# Fitting a nanobody to a bacterial Sel1 repeat-containing protein

How can flexible loops grip a surface made mostly of helices? This site on a bacterial Sel1 repeat-containing protein mixes aromatic and aliphatic side chains with amides and lysines. A binder must cover the nonpolar groups without leaving polar ones stranded, cut off from both water and hydrogen-bond partners. All structures and binding effects here are computed estimates that have not been tested experimentally.

Target sequence: MATEELIKMKGDRLYKKALYEAQINNDNDAAFKLLTKSIGYKNPKAYYALGTWYLHGKHVEKNLELAIEYLNFSADGKYPEAFFDLGVCFEQGVGVKKDLDRAFEHYLQASLRGDKQSFYEVGRCYYHGIGVEKDQVLADYWLERAEELGITE

Starting nanobody: QVQLVESGGGVVQAGGSLRLSCAASGSLGRLNVMAWYRQAPGNVRRLVAAISSIEGFTNYEDSVRGRFTISRDNAENTVSLQMNSLKPEDTAIYYCNVKIFLHPFILSDSSWGQGTQVTVSS

This is the structural model for those sequences.
Amino acid sequence: MATEELIKMKGDRLYKKALYEAQINNDNDAAFKLLTKSIGYKNPKAYYALGTWYLHGKHVEKNLELAIEYLNFSADGKYPEAFFDLGVCFEQGVGVKKDLDRAFEHYLQASLRGDKQSFYEVGRCYYHGIGVEKDQVLADYWLERAEELGITE
Amino acid sequence: QVQLVESGGGVVQAGGSLRLSCAASGSLGRLNVMAWYRQAPGNVRRLVAAISSIEGFTNYEDSVRGRFTISRDNAENTVSLQMNSLKPEDTAIYYCNVKIFLHPFILSDSSWGQGTQVTVSS
């Protein structure tokens, strides 16, 4: 039987329980424990959740090294938002050495996987030459796509 | 600030039905949870039912499962609670709530309605 699918189902179930605890019961301690169990099954949504908590110091003590590690595991699982947040981290040098090439690469990966905000960021990168050769034609293309998705900044 | 207006409360006999409605004025964003809570006299406010824009799940207090149905209309920014097979124990002030999230696990804002009285007589 598909062991990989069973592992995903268990990780997803724990993630959904964590959502319930955080959103319905306002119990972030319970949510933290459930998210920690969920990453044991390599759940990319759970890695993203914990990564953003450590990145911003929400409900846990801020820890940029752990935040980057968890965001990378989430991106390994193809979660689009993780690519976006890593792009920002590389552009600003948060938790990692500033690296505009990697910032652009991560924004592009996020957009290709459906992260809507990243369409604007890719366009901005082409417009200003951030991590990629400046290209006004491509900048206009990406910014127009972002505008069609309702994103203008 | 999102404002919530409840309607549909009233007096009904045991076994009857009521439909509560709650309309939001303002933007809820893409990540939100709308819920109904109730408070009986002398008790704390307790969750009755919730419906998430995130992951699409619904949740019910055990005592109302199978009798109450929560639903939402995203076009009108409303949440409804269909209450069937009402019992005297359901008598309470019913409050609409919305929680707006920046990320699924990071609460941004929370708003409450003023409440609507539901009274179930024997």
């Amino acid at each position: 039987m598909a062991t990989e699918e069973l592992i995903k189902m268990k990780g997803d179930r724990l993630y959904k329980k964590a959502l319930y605890e955080a959103q319905i019961n306002n119990d972030n301690d319970a949510a933290f424990k459930l998210l920690t169990k969920s990453i044991g099954y390599k759940n990319p949504k759970a890695y993203y959740a914990l990564g953003t908590w450590y990145l911003h110091g929400k409900h846990v003590e801020k820890n940029l090294e752990l935040a980057i590690e968890y965001l990378n595991f989430s991106a390994d699982g193809k979660y689009p938002e993780a690519f976006f947040d890593l792009g920002v981290c590389f552009e600003q040098g948060v938790g990692v050495k500033k690296d505009l090439d990697r910032a652009f690469e991560h924004y592009l990966q996020a957009s290709l996987r459906g992260d809507k905000q990243s369409f604007y960021e890719v366009g901005r990168c082409y417009y200003h030459g951030i991590g990629v050769e400046k290209d006004q034609v491509l900048a206009d293309y990406w910014l127009e796509r972002a505008e069609e998705l309702g994103i203008t900044e | 600030q999102v404002q919530l207006v409840e309607s549909g409360g009233g007096v009904v006999q045991a076994g009857g039905s009521l439909r509560l409605s709650c309309a939001a004025s303002g933007s809820l964003g893409r990540l939100n949870v709308m819920a109904w809570y109730r408070q009986a006299p002398g008790n704390v406010r307790r969750l009755v039912a919730a419906i998430s824009s995130i992951e699409g799940f619904t949740n019910y207090e055990d005592s109302v499962r199978g009798r109450f149905t929560i639903s939402r209309d995203n076009a009108e920014n409303t949440v409804s609670l269909q209450m069937n097979s009402l019992k005297p124990e359901d008598t309470a002030i019913y409050y609409c709530n919305v929680k707006i999230f920046l990320h699924p696990f990071i609460l941004s804002d929370s708003s409450w309605g003023q409440g609507t009285q539901v009274t179930v007589s024997s």

Residues are numbered sequentially along each chain, without an antibody numbering scheme. Every mutation is in the nanobody, whose binding loops are CDR1, CDR2 and CDR3. Each mutant is built on and compared with the incumbent, the best design so far.

## 1. V33->I + I106->G

This mutant scores far below the starting design. In that design, V33 in CDR1 rests against target Q23, and I106 in CDR3 lies on target W53 and K58. Isoleucine adds bulk at the first position, while glycine removes the side chain at the second and loosens the backbone. No reliable pose emerges, so either change could be responsible.

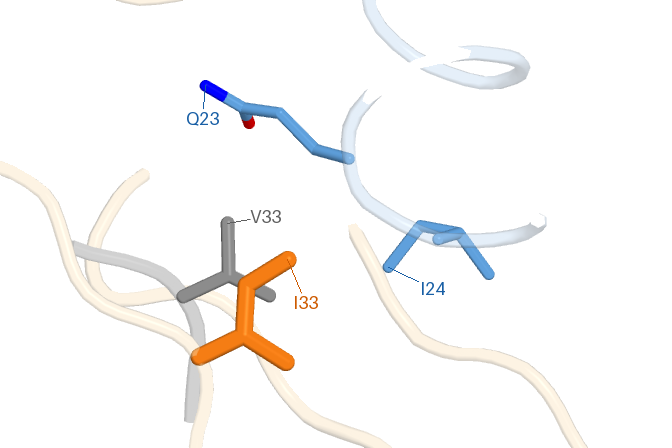
V33->I beside target Q23 and I24, with the old side chain gray, the new one orange and target residues blue. Each close-up shows one of several predicted models, with close polar atoms joined by dashes; the text goes by what most predictions agree on, which may be fewer bonds.

## 2. E55->I + P104->S

Predicted affinity is much lower. E55 in CDR2 touches target L19 and forms a salt bridge with target K45, which isoleucine cannot do. P104 in CDR3 hydrogen-bonds through its backbone to target Q23. Serine keeps that backbone but lacks proline's rigidity. Lost charge and a looser loop are both plausible causes, though the model finds no dependable pose.

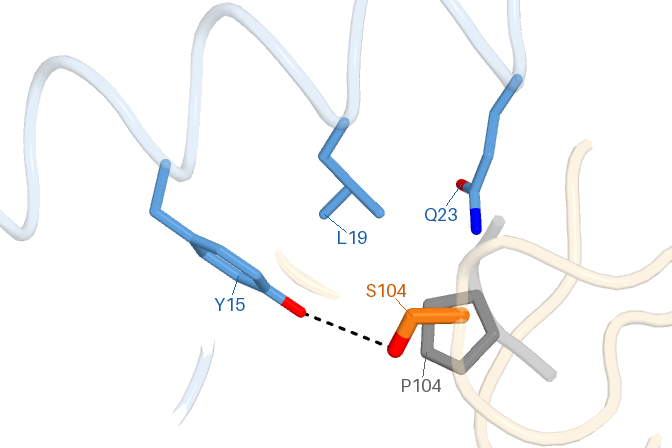
P104->S with target Y15, L19 and Q23.

## 3. V33->Y + H103->V

The pair is expected to hurt binding. Y33 keeps valine's contact with target Q23 and adds a hydrogen bond. In CDR3, V103 settles against target Y48 and T52, where histidine only grazed Y48. Binder I106 also gains contacts, but binder E55 leaves target L19 and binder F105 leaves target A31. Local gains may come at the expense of the fit nearby.

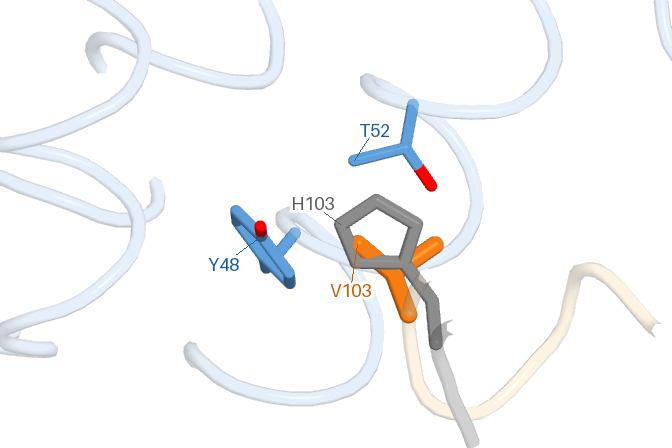
H103->V with target Y48 and T52.

## 4. V33->S + S52->L

Predicted affinity is essentially unchanged, and the incumbent stays. The small S33 gives up most of valine's contact with target Q23. In CDR2, L52 reaches target I24, a good nonpolar match, whereas serine only brushed Q23. Binder A50 gains contact with target I24, and binder I54 replaces E55 against target L19. Gains and losses may simply cancel.

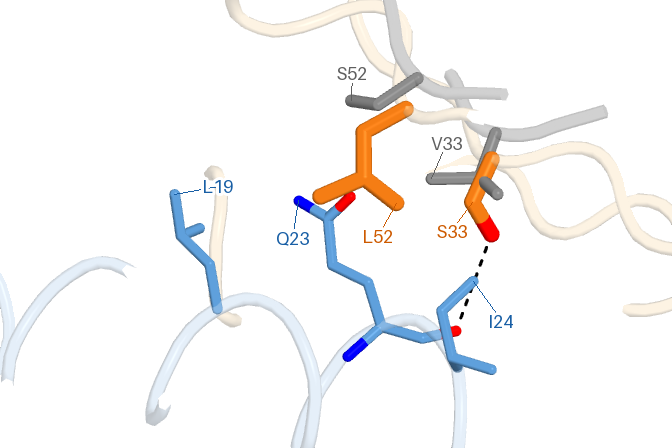
S52->L and V33->S with target L19, Q23 and I24.

## 5. S52->K + F101->D

These mutations are computed to be strongly unfavorable. F101 in CDR3 lays its ring against target Q23, which binder S52 lightly touches. The mutant puts charges at both positions and yields no trustworthy pose. Losing the ring's broad surface could matter, as could the cost of stripping water from the new charges.

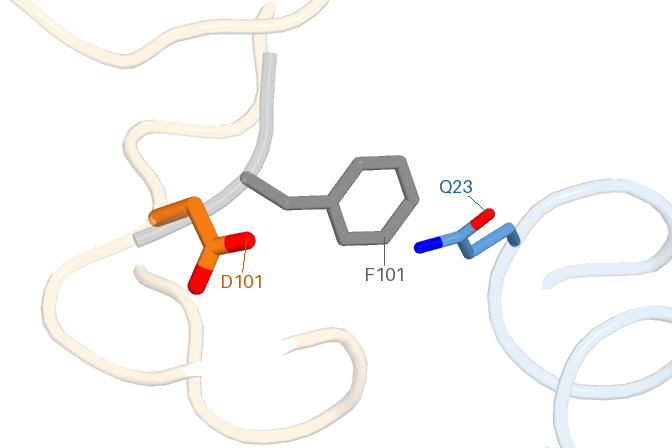
F101->D beside target Q23.

## 6. S52->A + F101->N

The result scores far below the incumbent. Alanine removes only the hydroxyl of S52, while asparagine replaces the F101 ring on target Q23 with a small amide. The pose is again unresolved, although no charge has been added. That points toward loss of the ring as a shared problem, without isolating it.

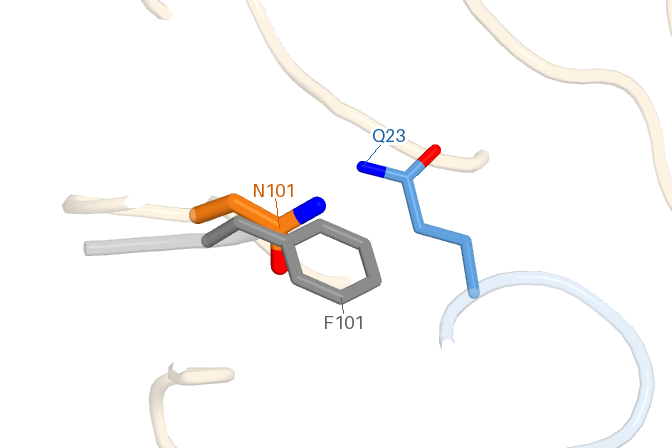
F101->N beside target Q23.

## 7. F57->L + P104->N

This combination is predicted to destabilize the complex. In CDR2, L57 touches target K16 and Y20 as well as L19, which phenylalanine already covered. N104 hydrogen-bonds to target Y15, but proline's backbone bond to target Q23 disappears. So do binder F105's backbone bond to target W53 and binder E55's contact with L19. Proline may help hold CDR3 in position for those backbone bonds.

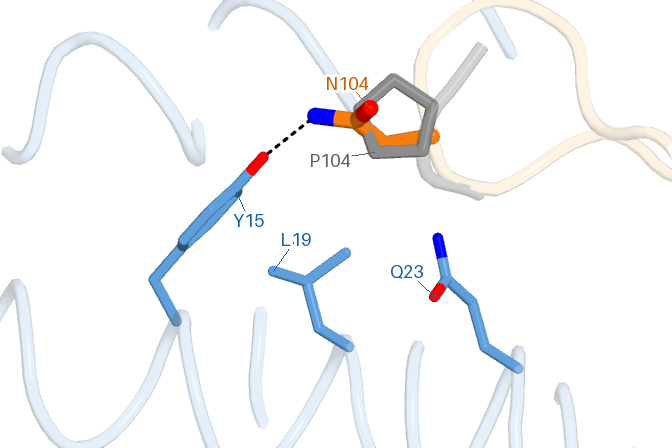
P104->N with target Y15, L19 and Q23.

## 8. E55->D + F101->H

Binding is expected to suffer greatly. Aspartate keeps the charge that E55 offers target K45 but shortens its reach. Histidine keeps a ring where F101 meets target Q23, though a smaller, more polar one. No convincing pose results, so the cause is uncertain, but conserving charge and aromatic character is not enough here.

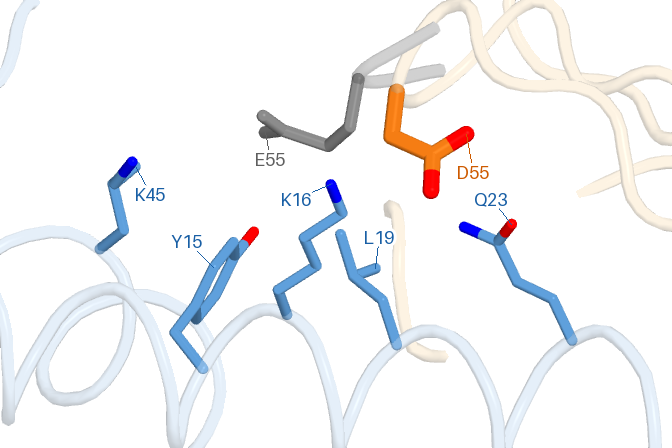
E55->D with target Y15, K16, L19, Q23 and K45.

## 9. S52->R + I106->V

The mutant scores about level with the incumbent and is not kept. R52 turns serine's faint contact with target Q23 into a hydrogen bond, while the shorter V106 nearly loses target W53 and K58. Framework Y37 gains a bond to the backbone of target I24, and binder E55 leaves target L19. New polar contacts may offset lost packing, and position 52 can evidently accommodate a long, charged side chain.

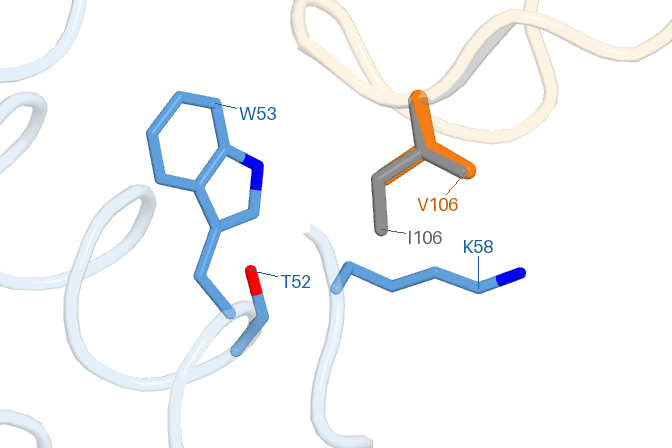
I106->V with target T52, W53 and K58.

## 10. L31->I + N59->Q

Predicted affinity is higher, and this mutant becomes the incumbent. In CDR1, I31 just reaches target Q23, where leucine had no stable target contact. In CDR2, Q59 stays against target Y20 as asparagine did, with a longer arm carrying the amide. Binder E55 loses contact with target L19. These small changes do not clearly explain the gain.

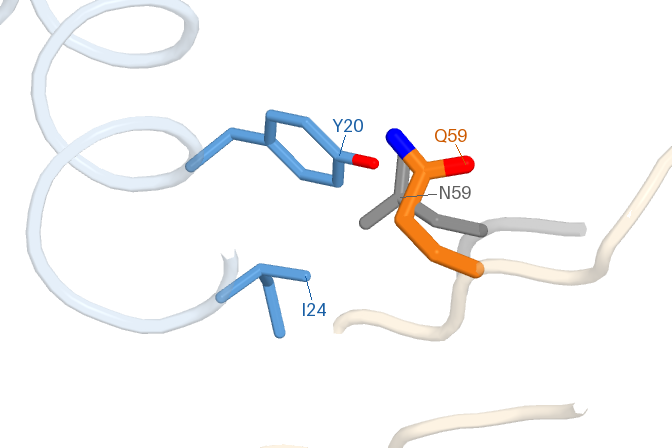
N59->Q with target Y20 and I24.

## 11. A50->W + F105->I

The complex is predicted to be greatly destabilized. F105 in CDR3 sits in a pocket formed by target Y15, A18, L19, A22, A31, L35, A49 and W53. Isoleucine is hydrophobic too, but shorter and branched near the backbone. Meanwhile, tryptophan adds considerable bulk in CDR2, where A50 only skimmed target I24. With no reliable pose, poor pocket filling and crowding both remain possible.

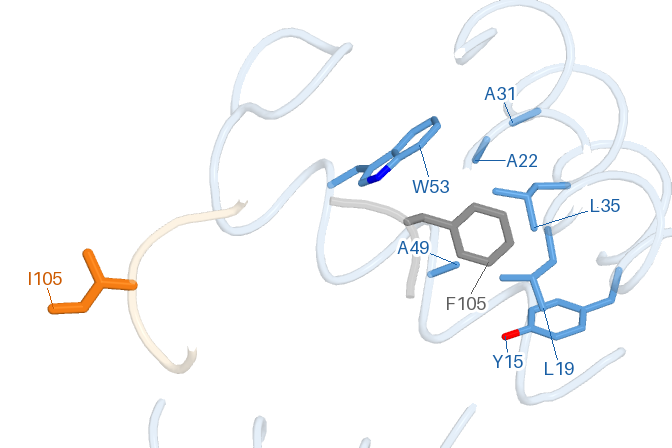
F105->I laid onto the earlier design's pose, among target Y15, L19, A22, L35, A49 and W53.

## 12. K99->R + H103->T

This pair is computed to be favorable and is carried forward. In CDR3, K99 scarcely reached target Q23, but R99 hydrogen-bonds to its backbone and to target N26. Arginine's guanidinium group is well suited to donating several such bonds. T103 largely gives up the contact histidine has with target Y48 and T52 in the incumbent. Binder S52 gains a bond to Q23, and binder E55 returns to target L19. The added hydrogen bonds probably contribute, though neither mutation is isolated.

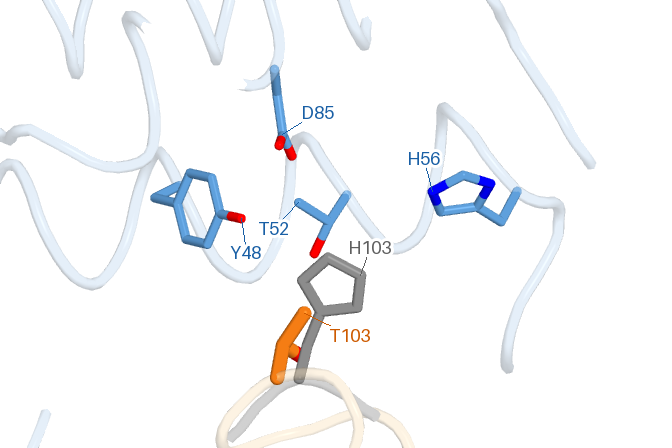
H103->T with target Y48, T52, H56 and D85.

## 13. S52->F + F105->M

Predicted affinity is lower. F52 trades serine's hydrogen bond to target Q23 for packing against target L19, Q23 and I24. The flexible M105 occupies the pocket but loses target Y15 and A31 and the backbone bond to W53. Binder Q59 also loses a hydrogen bond to target Y20. Gains elsewhere, including a salt bridge from binder R30 to target D115, apparently fail to compensate.

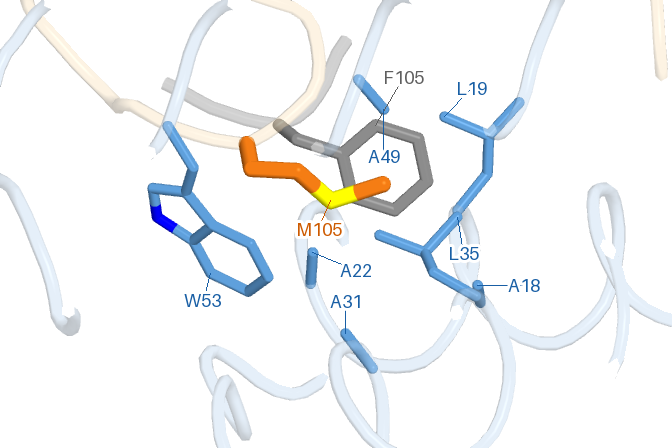
F105->M among target A18, L19, A22, A31, L35, A49 and W53.

## 14. F57->L + F105->R

These changes are expected to hurt severely. Leucine removes the ring that F57 rests on target K16 and L19. Arginine brings a charge to the position that fills the largely nonpolar pocket, and no credible pose is found. Burying that charge is the likelier problem, since mutant 7 still docks with L57.

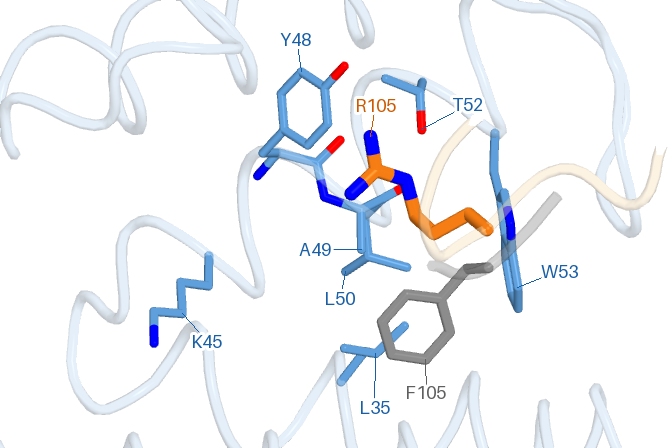
F105->R laid onto the earlier design's pose, near target L35, Y48, A49, T52 and W53.

## 15. R30->L + E55->T

The mutant falls far below the incumbent's score. R30 in CDR1 had only marginal contact with target E81, while E55 lay against target L19. Neither replacement holds a lasting target contact, and the nanobody shifts on the surface. The charged residues may help orient it, although these modest contacts do not account for so large a drop.

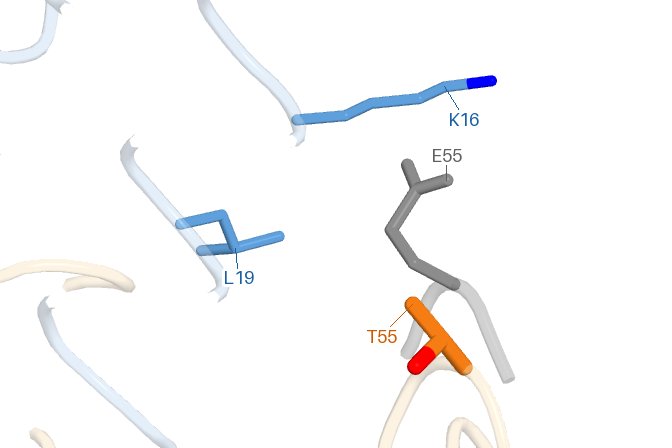
E55->T with target K16 and L19.

## 16. S52->A + S108->G

The pair is predicted to stabilize the complex, making this the new incumbent. A52 gives up serine's hydrogen bond and only grazes target Q23 and I24. Position 108 in CDR3 has no persistent target contact before or after. Binder E55 exchanges its contact with target L19 for a salt bridge to target K16, while binder Q59 loses packing on target Y20. Smaller residues may let the loops settle differently. Alanine's success here also strengthens the case against F101->N in mutant 6.

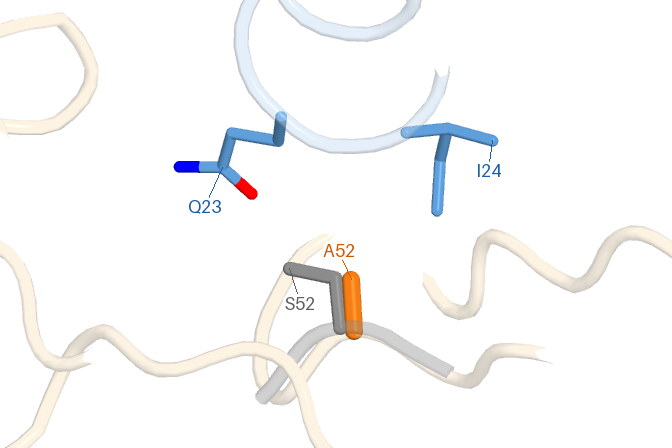
S52->A with target Q23 and I24.

## 17. R99->K + F105->L

This combination is computed to be highly unfavorable. K99 keeps arginine's charge but loses its bond to the backbone of target Q23. L105 retains target Y15, L19, A49 and W53, including the backbone bond, yet no longer reaches A18, A22, A31 or L35. Binder I54 also leaves L19. An underfilled pocket and a missing hydrogen bond may both contribute.

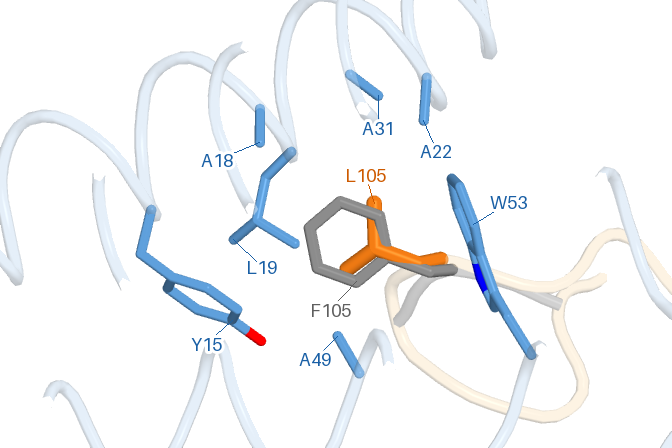
F105->L among target Y15, A18, L19, A22, A31, A49 and W53.

## 18. V33->N + I106->M

Predicted affinity is far lower. N33 replaces valine's packing on target Q23 with a hydrogen bond to its backbone. M106 keeps target W53 and K58 but exchanges T52 for H56, and binder I54 gains contact with Q23. Desolvating an amide and immobilizing methionine may be costly, but the contacts alone do not explain the size of the loss.

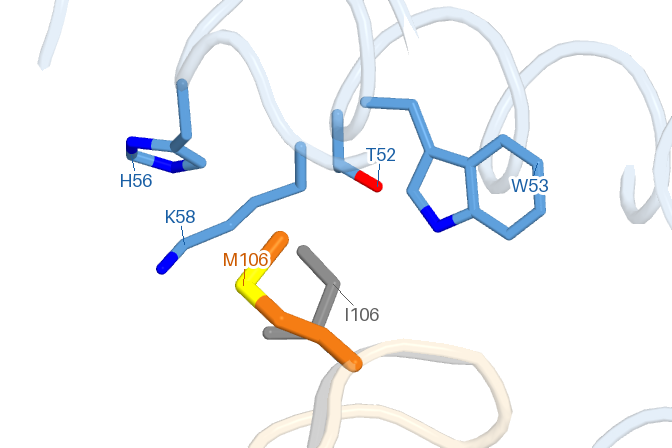
I106->M with target T52, W53, H56 and K58.

## What this target wants from a binder

The best design is mutant 16, which accumulates L31->I + N59->Q, K99->R + H103->T and S52->A + S108->G. It has a confidently modeled interface and a predicted affinity far above that of the start.

Final nanobody: QVQLVESGGGVVQAGGSLRLSCAASGSLGRINVMAWYRQAPGNVRRLVAAIASIEGFTQYEDSVRGRFTISRDNAENTVSLQMNSLKPEDTAIYYCNVRIFLTPFILGDSSWGQGTQVTVSS

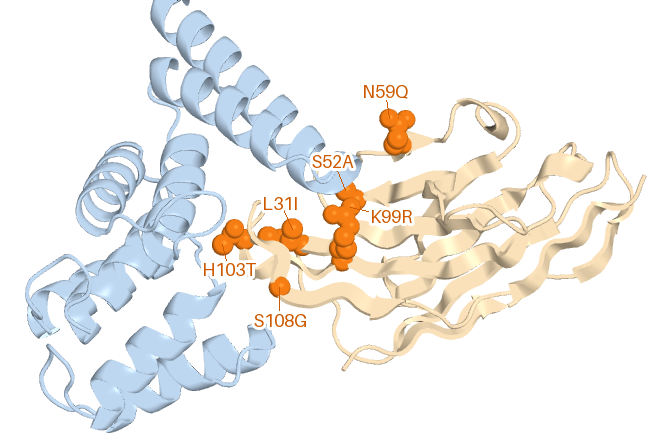
The whole final complex, with the target pale blue, the nanobody pale orange and side chains that differ from the start as orange spheres.

Because mutations came in pairs, preferences at individual positions are inferences. The predictions favor a large, flat hydrophobe at binder position 105, filling the pocket lined by target L19, L35, W53 and their neighbors. Every mutant replacing that phenylalanine scores lower. Beside it, they favor rigid P104, along with I106 against target T52, W53 and K58.

Around target Q23, the models favor nonpolar cover from binder V33 and F101, plus hydrogen bonds from R99 and the P104 backbone. In CDR2, I54 and F57 cover target L19, Q59 hydrogen-bonds to target Y20, and E55 supplies a long acidic side chain for a nearby target lysine. Position 52 is more permissive, and a small alanine suffices.

The predictions argue against charge or smaller side chains in the pocket, polar replacements for F101, and shortening or neutralizing E55. They also discourage adding a contact at the expense of the backbone hydrogen bonds that appear to hold CDR3 in place.